The starting design was an 84-residue minibinder, largely helical, set against a putative restriction endonuclease domain-containing protein from Cyanophyceae. The two sequences, each numbered from its own first residue, were these.

Target: MIDMSVVSRQSTQLDPSVRLWTVEEYYRMAEVGILQPDERVELIAGKIYQKMSPQGTPHAVTITLVRRVFAQGLGETVLIRTQLPIRLNNYSEPEPDVAVVIPDELRYVAHHPYPEDILLLIEVADKTLKRDCQLKAKEYANSGIKDYWVLDVNKRQLYLFRDPTEEGYSSQVILSEDEEASPLDFSEMRIRVRDILPPISV

Starting binder: RRSRSRRTLRRYARFLLDFYLKNRDELDVDPDAVRDLFDFVDDDDDDDFDLLDFLSLISAFFGGKSDLFDQFLREFREFLRRER

In silico complex, binder last:
């Protein structure tokens, strides 16, 4: 029997002692059938989030451009993964839009990329700017990801997050589409921000 | 493919409610979460309930009670097998 008299109390939060999901439990929920293969979710800091769906064309074009630019610029020195899992810790397995990783396929036969495998993470923000710059930025920094980019397709800006600490990234720079950025590990590769944003006709 | 249907999630919510009622002496659940589950199972007009809401309810019902969560997963697997 449920004591309904308790439910009359006002509460500003509904999770006073909620369970944070481990990556193991996340996979067990998928194995059992609670999470289905066609559900677009990711696990971040013990909580399950729905990925943006459907993907709009500015988001899709931007991922395509990022992949092409990095493949042309870095070639065999990296592997480029798009919208695939990374294993940050026992409570986080997000699926970033682009991950530039160490070019050793045998690692990724054994496991999804660990933080030490990751050279750069890029999120493309259409409707997710707040999540990408707050929730994900904090978790990536806590995991030691040294170079994290967020492309804002609406304002046409690039956020560079660097110098990770346990409290988040201590460096944040915002570049306009006319400015250039280089990946931290590949300073010779200069990328004009507009070249990895949706093209503007006229 | 779209998210799991509301009808399917209602069946899952009923399973969670039944599990809670059977084991309520061993579960210390936030009354707001219990009310939310009850409202979803009982009210056909709750059109906003989705998979994330269901996952949030599971998270609230099993906060730190690993023994019962393992039992829940085993029974849920059997529930799905019988529904097929």
């Amino acid at each position: 029997m449920i004591d309904m008299s308790v439910v009359s109390r006002q509460s500003t939060q509904l999770d006073p002692s909620v369970r944070l999901w481990t990556v193991e439990e996340y996979y067990r929920m998928a194995e059992v059938g609670i999470l289905q293969p066609d559900e677009r979710v990711e696990l971040i800091a013990g909580k399950i989030y729905q990925k943006m769906s459907p993907q709009g064309t500015p988001h899709a074009v931007t991922i395509t451009l990022v992949r092409r630019v990095f493949a042309q610029g870095l070639g065999e020195t990296v592997l480029i993964r798009t919208q695939l899992p990374i294993r940050l810790n026992n409570y986080s397995e997000p699926e970033p839009d682009v991950a530039v990783v160490i070019p050793d396929e045998l690692r990724y036969v054994a496991h999804h990329p660990y933080p030490e495998d990751i050279l750069l993470l890029i999120e493309v923000a259409d409707k997710t700017l707040k999540r990408d710059c707050q929730l994900k930025a904090k978790e990536y920094a806590n995991s030691g990801i040294k170079d994290y980019w967020v492309l804002d397709v609406n304002k046409r800006q690039l956020y560079l997050f660097r110098d990770p600490t346990e409290e988040g990234y201590s460096s944040q720079v915002i570049l306009s589409e006319d400015e250039e950025a280089s990946p931290l590990d590949f300073s010779e590769m200069r990328i004009r921000v507009r070249d990895i944003l949706p093209p503007i006709s006229v | 493919r779209r998210s799991r249907s509301r009808r399917t999630l209602r069946r899952y919510a009923r399973f969670l409610l039944d599990f809670y009622l059977k084991n309520r002496d061993e579960l210390d659940v936030d009354p707001d979460a219990v009310r939310d589950l009850f409202d979803f199972v009982d009210d056909d007009d709750d059109d906003d309930f989705d998979l994330l809401d269901f996952l949030s309810l599971i998270s609230a019902f099993f906060g730190g009670k690993s023994d019962l969560f393992d039992q829940f997963l085993r029974e849920f697997r059997e529930f799905l097998r019988r529904e097929r």

Every pose and every outcome below came from a structure prediction model; no assay has tested whether any of these proteins bind.

Most of the starting binder's contacts came from its third and fourth helices. On helix 3, Leu55 sat against the target's Leu35 and Ile48, and Ile58 against the target's Trp21 and Ile34. On helix 4, Phe69 covered the target's Arg19, Trp21, Glu25 and Met29, while Leu73 and Phe76 lined a greasy strip around the target's Val32. Charge pairs framed this core: the binder's Arg4, Asp70 and Arg77 faced the target's Glu39, Arg28 and Glu31. Where helix 3 ended, Ser59 and Phe62 hydrogen-bonded to the target's Arg19. This design was the first baseline.

The first variant carried L55Q + S59P, both on helix 3. Leu55 filled the greasy spot by the target's Leu35 and Ile48. Ser59 touched the target's Trp21 and bonded to Arg19's backbone through both its own backbone and its side chain. Scored L55Q + S59P. Predicted verdict: a large loss. The model settled on no trustworthy pose, so new contacts cannot be read. Proline has no backbone N-H to offer and glutamine is polar, so either mutation could plausibly have hurt. The baseline stayed as it was.

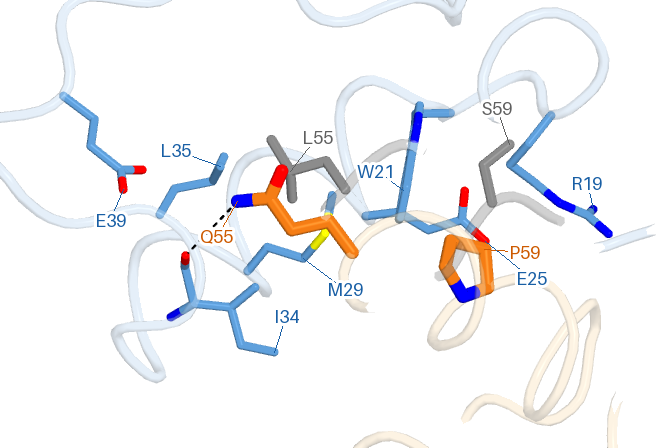
Close-up of L55Q and S59P, with the old side chains in gray, the new ones in orange and the target's residues, including Arg19, Trp21, Leu35 and Glu39, in blue. The close-ups each come from a single predicted structure, whose polar contacts are dashed; the discussion ignores those that don't recur across predictions.

Next came L51N + F69Y. Leu51, on helix 3, rested on the target's Glu39; Phe69, on helix 4, covered the target's Arg19, Trp21, Glu25 and Met29. Introducing L51N + F69Y into the binder sharply decreased its predicted affinity for the target. Again the pose was too uncertain to interpret. Both mutations added polarity to greasy side chains, which may be why, but the pair cannot be separated. The baseline was kept.

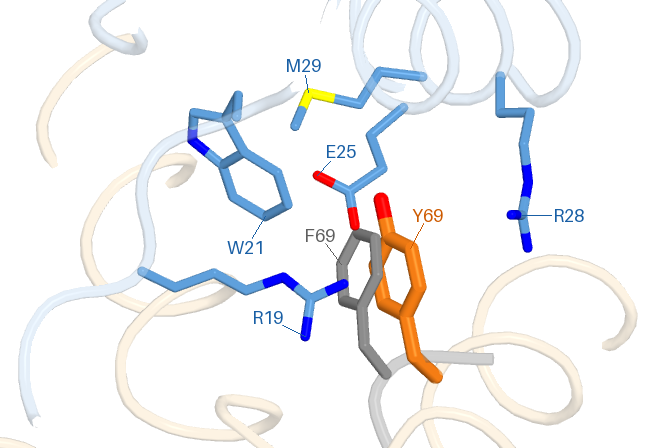
Close-up of F69Y with the target's Arg19, Trp21, Glu25, Arg28 and Met29.

L52M + S59A returned to helix 3. Leu52 lay against the target's Gln50, and Ser59 still had its double hold on Arg19's backbone and its contact with Trp21. My guess, from the prediction, is that L52M + S59A strengthens binding. The pose shifted, yet Met52 still met the target's Gln50, and Ala59 kept both Trp21 and the backbone-to-backbone bond to Arg19. Only the serine side chain's own hydrogen bond was gone, so it was probably dispensable. Which mutation helped is unresolved; both were carried forward in the new baseline.

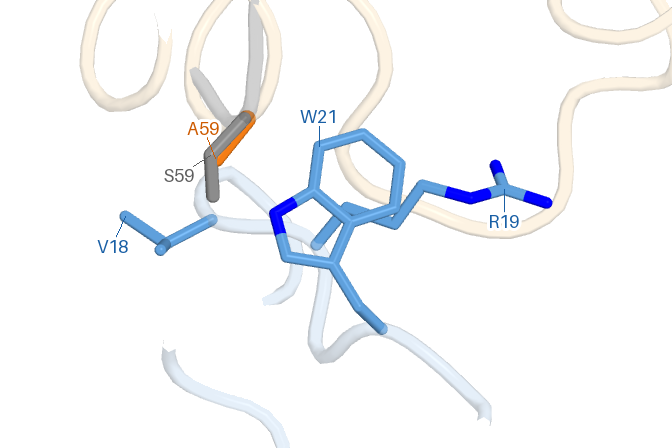
Close-up of S59A with the target's Val18, Arg19 and Trp21, the old binder laid onto the new pose.

R2N + K65I changed two loop residues, one near the start of the chain and one between helices 3 and 4. Neither Arg2 nor Lys65 had a lasting contact with the target. Scored R2N + K65I. Predicted verdict: neutral. Asn2 grazed the target's Glu39 and Ile65 grazed its Arg19. Touches that light probably count for little, whatever the side chain's polarity. The baseline did not change.

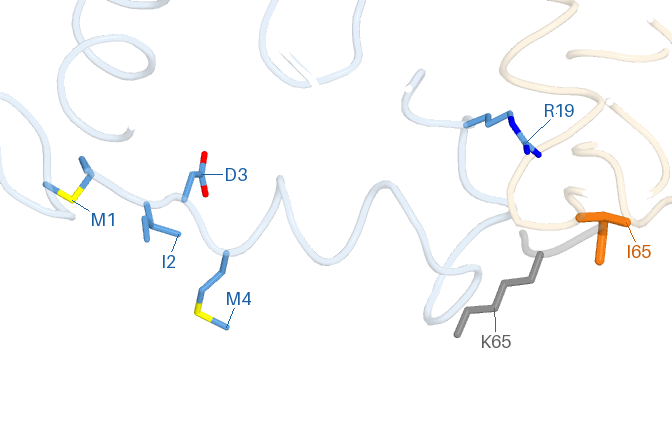
Close-up of K65I with the target's Met1, Ile2, Asp3, Met4 and Arg19.

F72W + L73F enlarged two neighbors on helix 4. Phe72 only brushed the target's Ile34, while Leu73 sat against the target's Arg28 and Val32. Introducing F72W + L73F into the binder decreased its predicted affinity for the target. Trp72 did no more than Phe72 had. Phe73 kept its old partners and reached the target's Met29 as well, but Phe69 lost its own contact with that methionine. The extra bulk may simply have displaced one good contact with another. The baseline stood.

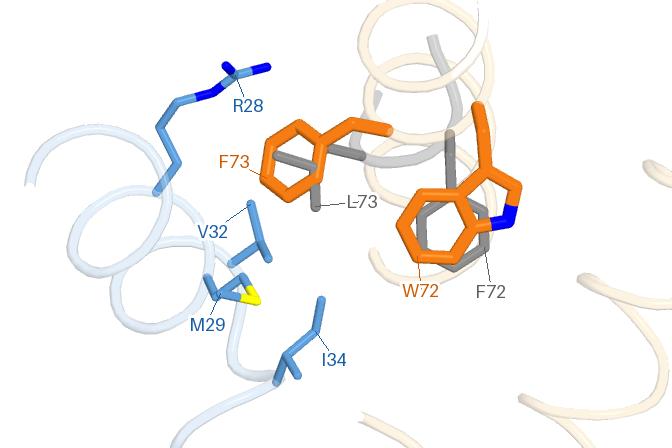
Close-up of F72W and L73F with the target's Arg28, Met29, Val32 and Ile34.

R2Y + F76L paired the loop position with helix 4. Arg2 had no steady partner; Phe76 packed against the target's Val32 and Ile34. My guess, from the prediction, is that R2Y + F76L weakens binding. Leu76 held the same two residues and Tyr2 found nothing, but the pose moved. Tyr12 picked up the target's Val32, Gly33 and Ile34, while Arg4 lost Gln36, its hydrogen bond to Ile34's backbone and its salt bridge to Glu39. Losing that charge pair is a likely cost, though neither mutation can be blamed alone. The baseline remained.

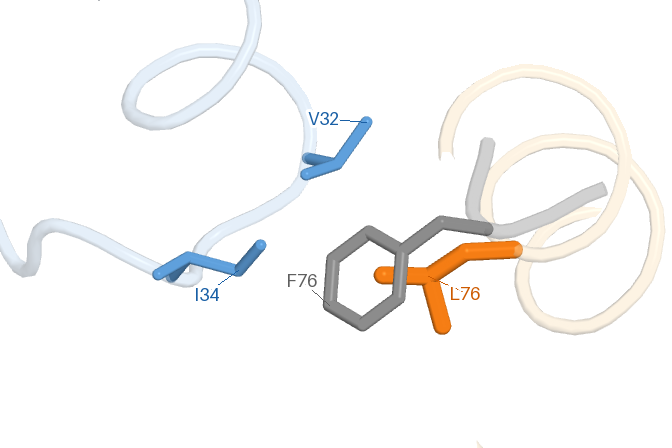
Close-up of F76L with the target's Val32 and Ile34, the old binder laid onto the new pose.

L55W + F62L altered both ends of helix 3's contact face. Leu55 touched the target's Leu35 and Ile48; Phe62 contributed a hydrogen bond from its backbone to the target's Arg19. Scored L55W + F62L. Predicted verdict: a large loss. Trp55 gained the target's Met29 and Ile34 on top of its old partners. In the shifted pose, however, the bonds from positions 59 and 62 to Arg19 disappeared, as did Met52's contact with Gln50. Tryptophan's size may have pushed the helix out of place. The baseline was unchanged.

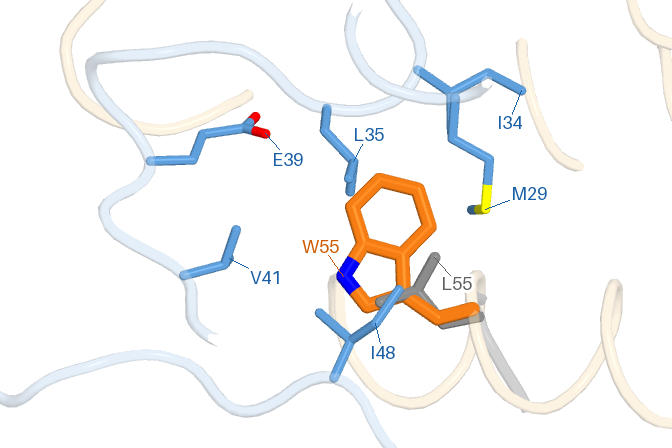
Close-up of L55W with the target's residues, including Met29, Ile34, Leu35 and Ile48, the old binder laid onto the new pose.

K65S + R77K came next. Lys65 had no firm contact, and in this baseline Arg77, on helix 4, lay along the target's Val32. Introducing K65S + R77K into the binder left its predicted affinity for the target unchanged. Ser65 formed a backbone hydrogen bond to the target's Arg19, and Lys77 stayed on Val32. Lysine keeps arginine's positive charge, which probably made that exchange a mild one. Neither mutation was carried forward.

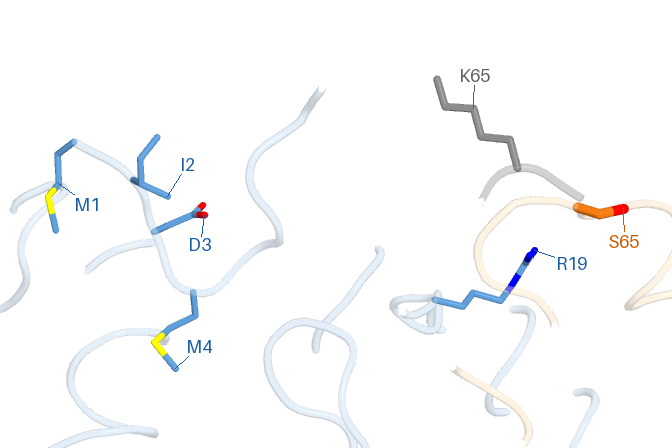
Close-up of K65S with the target's Met1, Ile2, Asp3, Met4 and Arg19.

A59V + G64K changed the end of helix 3 and the loop after it. Ala59 had its backbone bond to the target's Arg19 and its contact with Trp21; Gly64 lightly touched the target's Pro16, Ser17 and Arg19. My guess, from the prediction, is that A59V + G64K weakens binding severely. Val59 reached the side of Arg19 as well as Trp21, but the backbone bonds from positions 59 and 62 were lost, with one from Gly63 appearing instead. Valine's added bulk may have forced the helix away from Arg19. The baseline held.

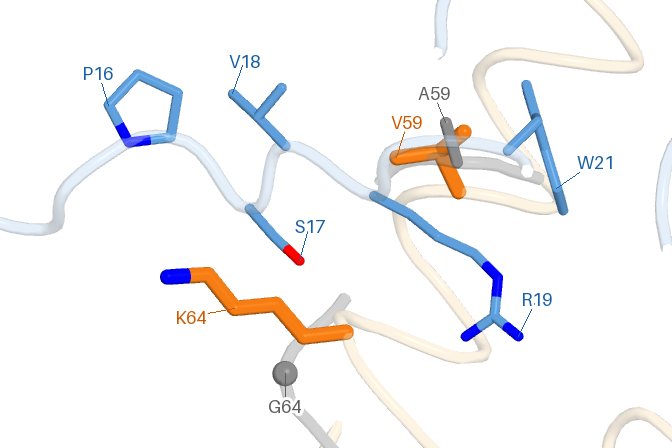
Close-up of A59V and G64K with the target's Pro16, Ser17, Val18, Arg19 and Trp21.

R2H + D70Y tested the charge pair on helix 4. Arg2 again had no steady contact, while Asp70 formed a salt bridge with the target's Arg28. Scored R2H + D70Y. Predicted verdict: a large loss. Tyr70 still leaned on Arg28 but, being neutral, could not replace the salt bridge, which is the likeliest cost. Ala59's backbone bond to the target's Arg19 also vanished. The baseline stayed put.

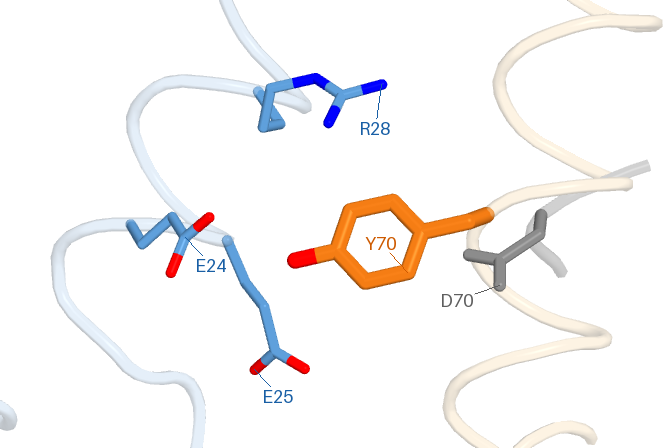
Close-up of D70Y with the target's Glu24, Glu25 and Arg28.

G64D + K65S kept to the loop between helices 3 and 4. Gly64 had its faint touches on the target's Pro16, Ser17 and Arg19, and Lys65 had nothing durable. Introducing G64D + K65S into the binder left its predicted affinity for the target unchanged. Asp64 and Ser65 each made only slight contact with Arg19. With so little touching before or after, there was probably little to win or lose. The baseline carried on.

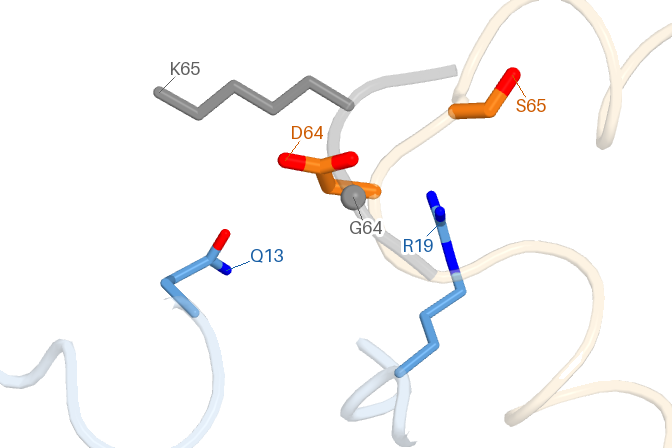
Close-up of G64D and K65S with the target's Gln13 and Arg19, the old binder laid onto the new pose.

F62W + D67N joined the end of helix 3 to a loop residue. Phe62's backbone bonded to the target's Arg19; Asp67 had no steady contact. My guess, from the prediction, is that F62W + D67N weakens binding severely. With no reliable pose for the variant, the contacts cannot explain the result. Tryptophan's greater size is one possible cause. The baseline was retained.

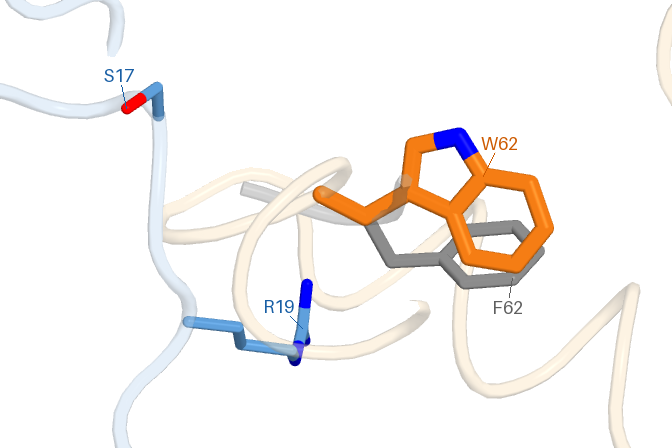
Close-up of F62W with the target's Ser17 and Arg19, the variant laid onto the earlier design's pose.

F62E + G64W revisited that corner, where Phe62 supplied its backbone bond to Arg19 and Gly64 its light touches. Scored F62E + G64W. Predicted verdict: a large loss. The pose shifted. Glu62 only skimmed the target's Pro16, Ser17 and Val18, its backbone bond gone, while Trp64 packed against Arg19 and formed a backbone bond there. Those gains evidently did not compensate, perhaps because a charge had replaced a greasy side chain at 62. The baseline survived.

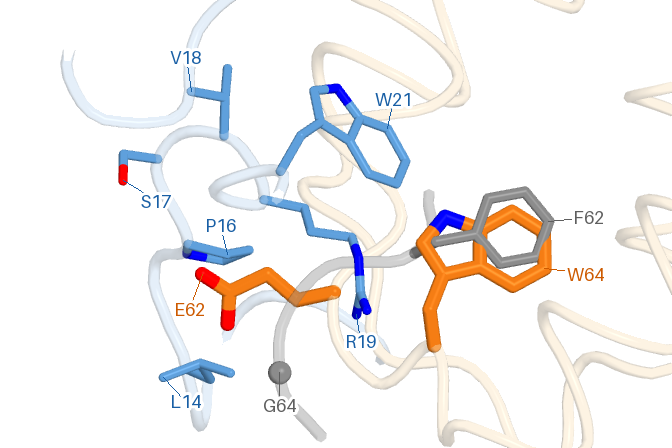
Close-up of F62E and G64W with the target's residues, including Pro16, Ser17, Val18 and Arg19, the old binder laid onto the new pose.

A59F + K65I put an aromatic ring where Ala59 met the target's Trp21 and bonded to Arg19's backbone; Lys65 still lacked a firm partner. Introducing A59F + K65I into the binder sharply decreased its predicted affinity for the target. Phe59 covered the target's Arg19, Leu20 and Trp21, but the backbone bonds from 59 and 62 were both lost as the pose moved. Since K65I had been neutral alongside R2N, suspicion falls on the bulk of Phe59, without proof. The baseline was untouched.

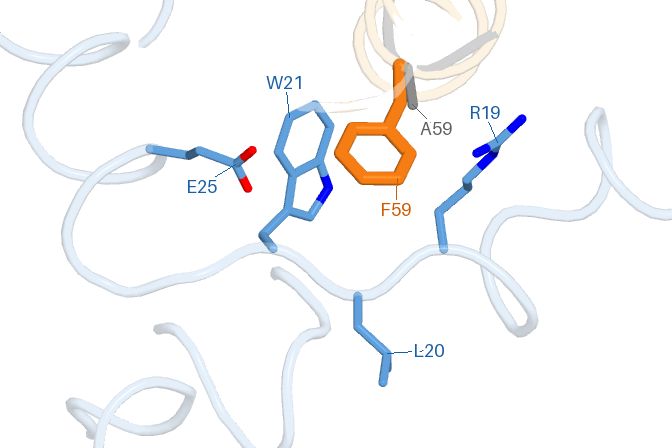
Close-up of A59F with the target's Arg19, Leu20, Trp21 and Glu25, the old binder laid onto the new pose.

M52H + A59L changed the two positions that had set this baseline apart from the starting design. Met52 lay on the target's Gln50, and Ala59 had its usual hold on Arg19 and Trp21. My guess, from the prediction, is that M52H + A59L weakens binding severely. His52 lost Gln50 and merely grazed Ile48. Leu59 packed on Arg19 and Trp21 without the backbone bond, again as if a larger side chain crowded that spot. The baseline persisted.

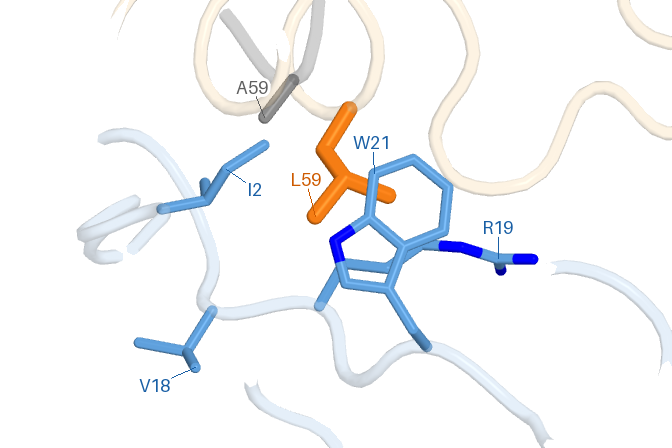
Close-up of A59L with the target's Ile2, Val18, Arg19 and Trp21.

Y12W + A60H combined helix 1 with helix 3. Tyr12 had no steady contact in the baseline, and Ala60 barely met the target's Ser17. Scored Y12W + A60H. Predicted verdict: a gain. Trp12 now packed on the target's Ile34 and His60 on its Val18. Asp30 also met Pro16 and Leu80 met Val32, although Arg4 let go of Gln36. Larger side chains probably filled space that had been underused, but the two contributions cannot be separated. Both mutations entered the baseline.

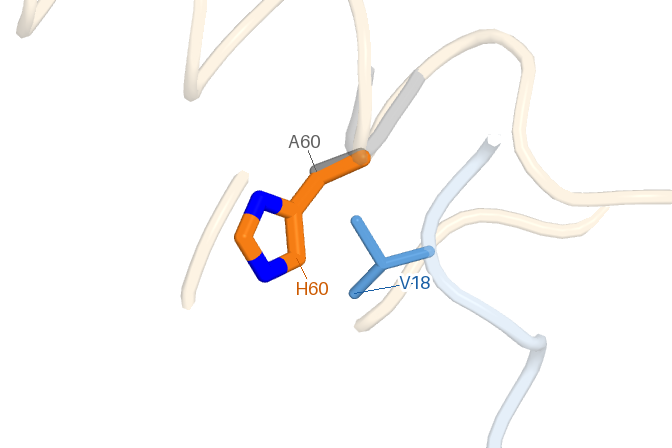
Close-up of A60H with the target's Val18, the old binder laid onto the new pose.

That variant was the best of the run. It differed from the starting design by Y12W, L52M, S59A and A60H, was predicted to bind better, and had a confidently modelled interface.

Final binder: RRSRSRRTLRRWARFLLDFYLKNRDELDVDPDAVRDLFDFVDDDDDDDFDLMDFLSLIAHFFGGKSDLFDQFLREFREFLRRER

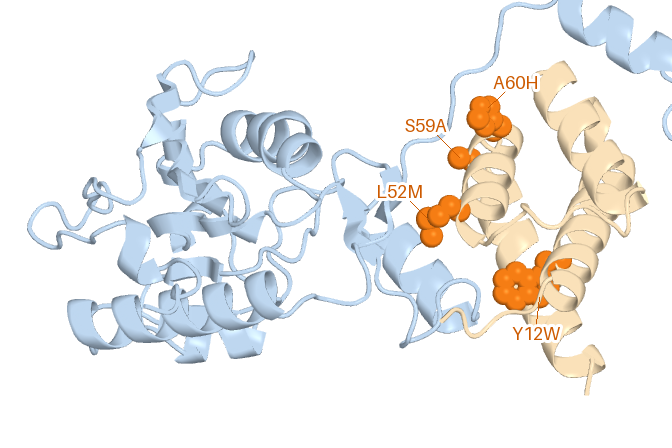
The whole final complex, with the target in pale blue, the binder in pale orange and the side chains that differ from the start as orange spheres.

What the predictions favor for this target is a greasy, closely fitted core with charges at its edge. Leucine suits position 55, beside the target's Leu35 and Ile48; glutamine and tryptophan there both came with large losses. Phe69, Leu73 and Phe76 look worth keeping against the target's Trp21, Met29, Val32 and Ile34, although each was changed only alongside another residue.

Position 59 calls for something small. Alanine preserved the backbone bond to the target's Arg19, whereas valine, leucine and phenylalanine gained side-chain contact, lost that bond and fared much worse; proline failed too. Phe62 is best left alone: leucine, tryptophan and glutamate all accompanied large losses, for reasons the contacts only partly show.

Opposite the target's Arg28, an acid such as Asp70 is favored, and Arg4 should stay free to pair with Glu39. A positive residue fits at 77, where lysine served as well as arginine. Trp12 and His60 are promising additions, supported only as a pair, and Met52 rests on similarly shared evidence. The loop at 64 and 65 accepted small or polar changes but offered no predicted gain. The main thing to avoid is buying extra contact with bulk that costs the binder its backbone bonds to Arg19.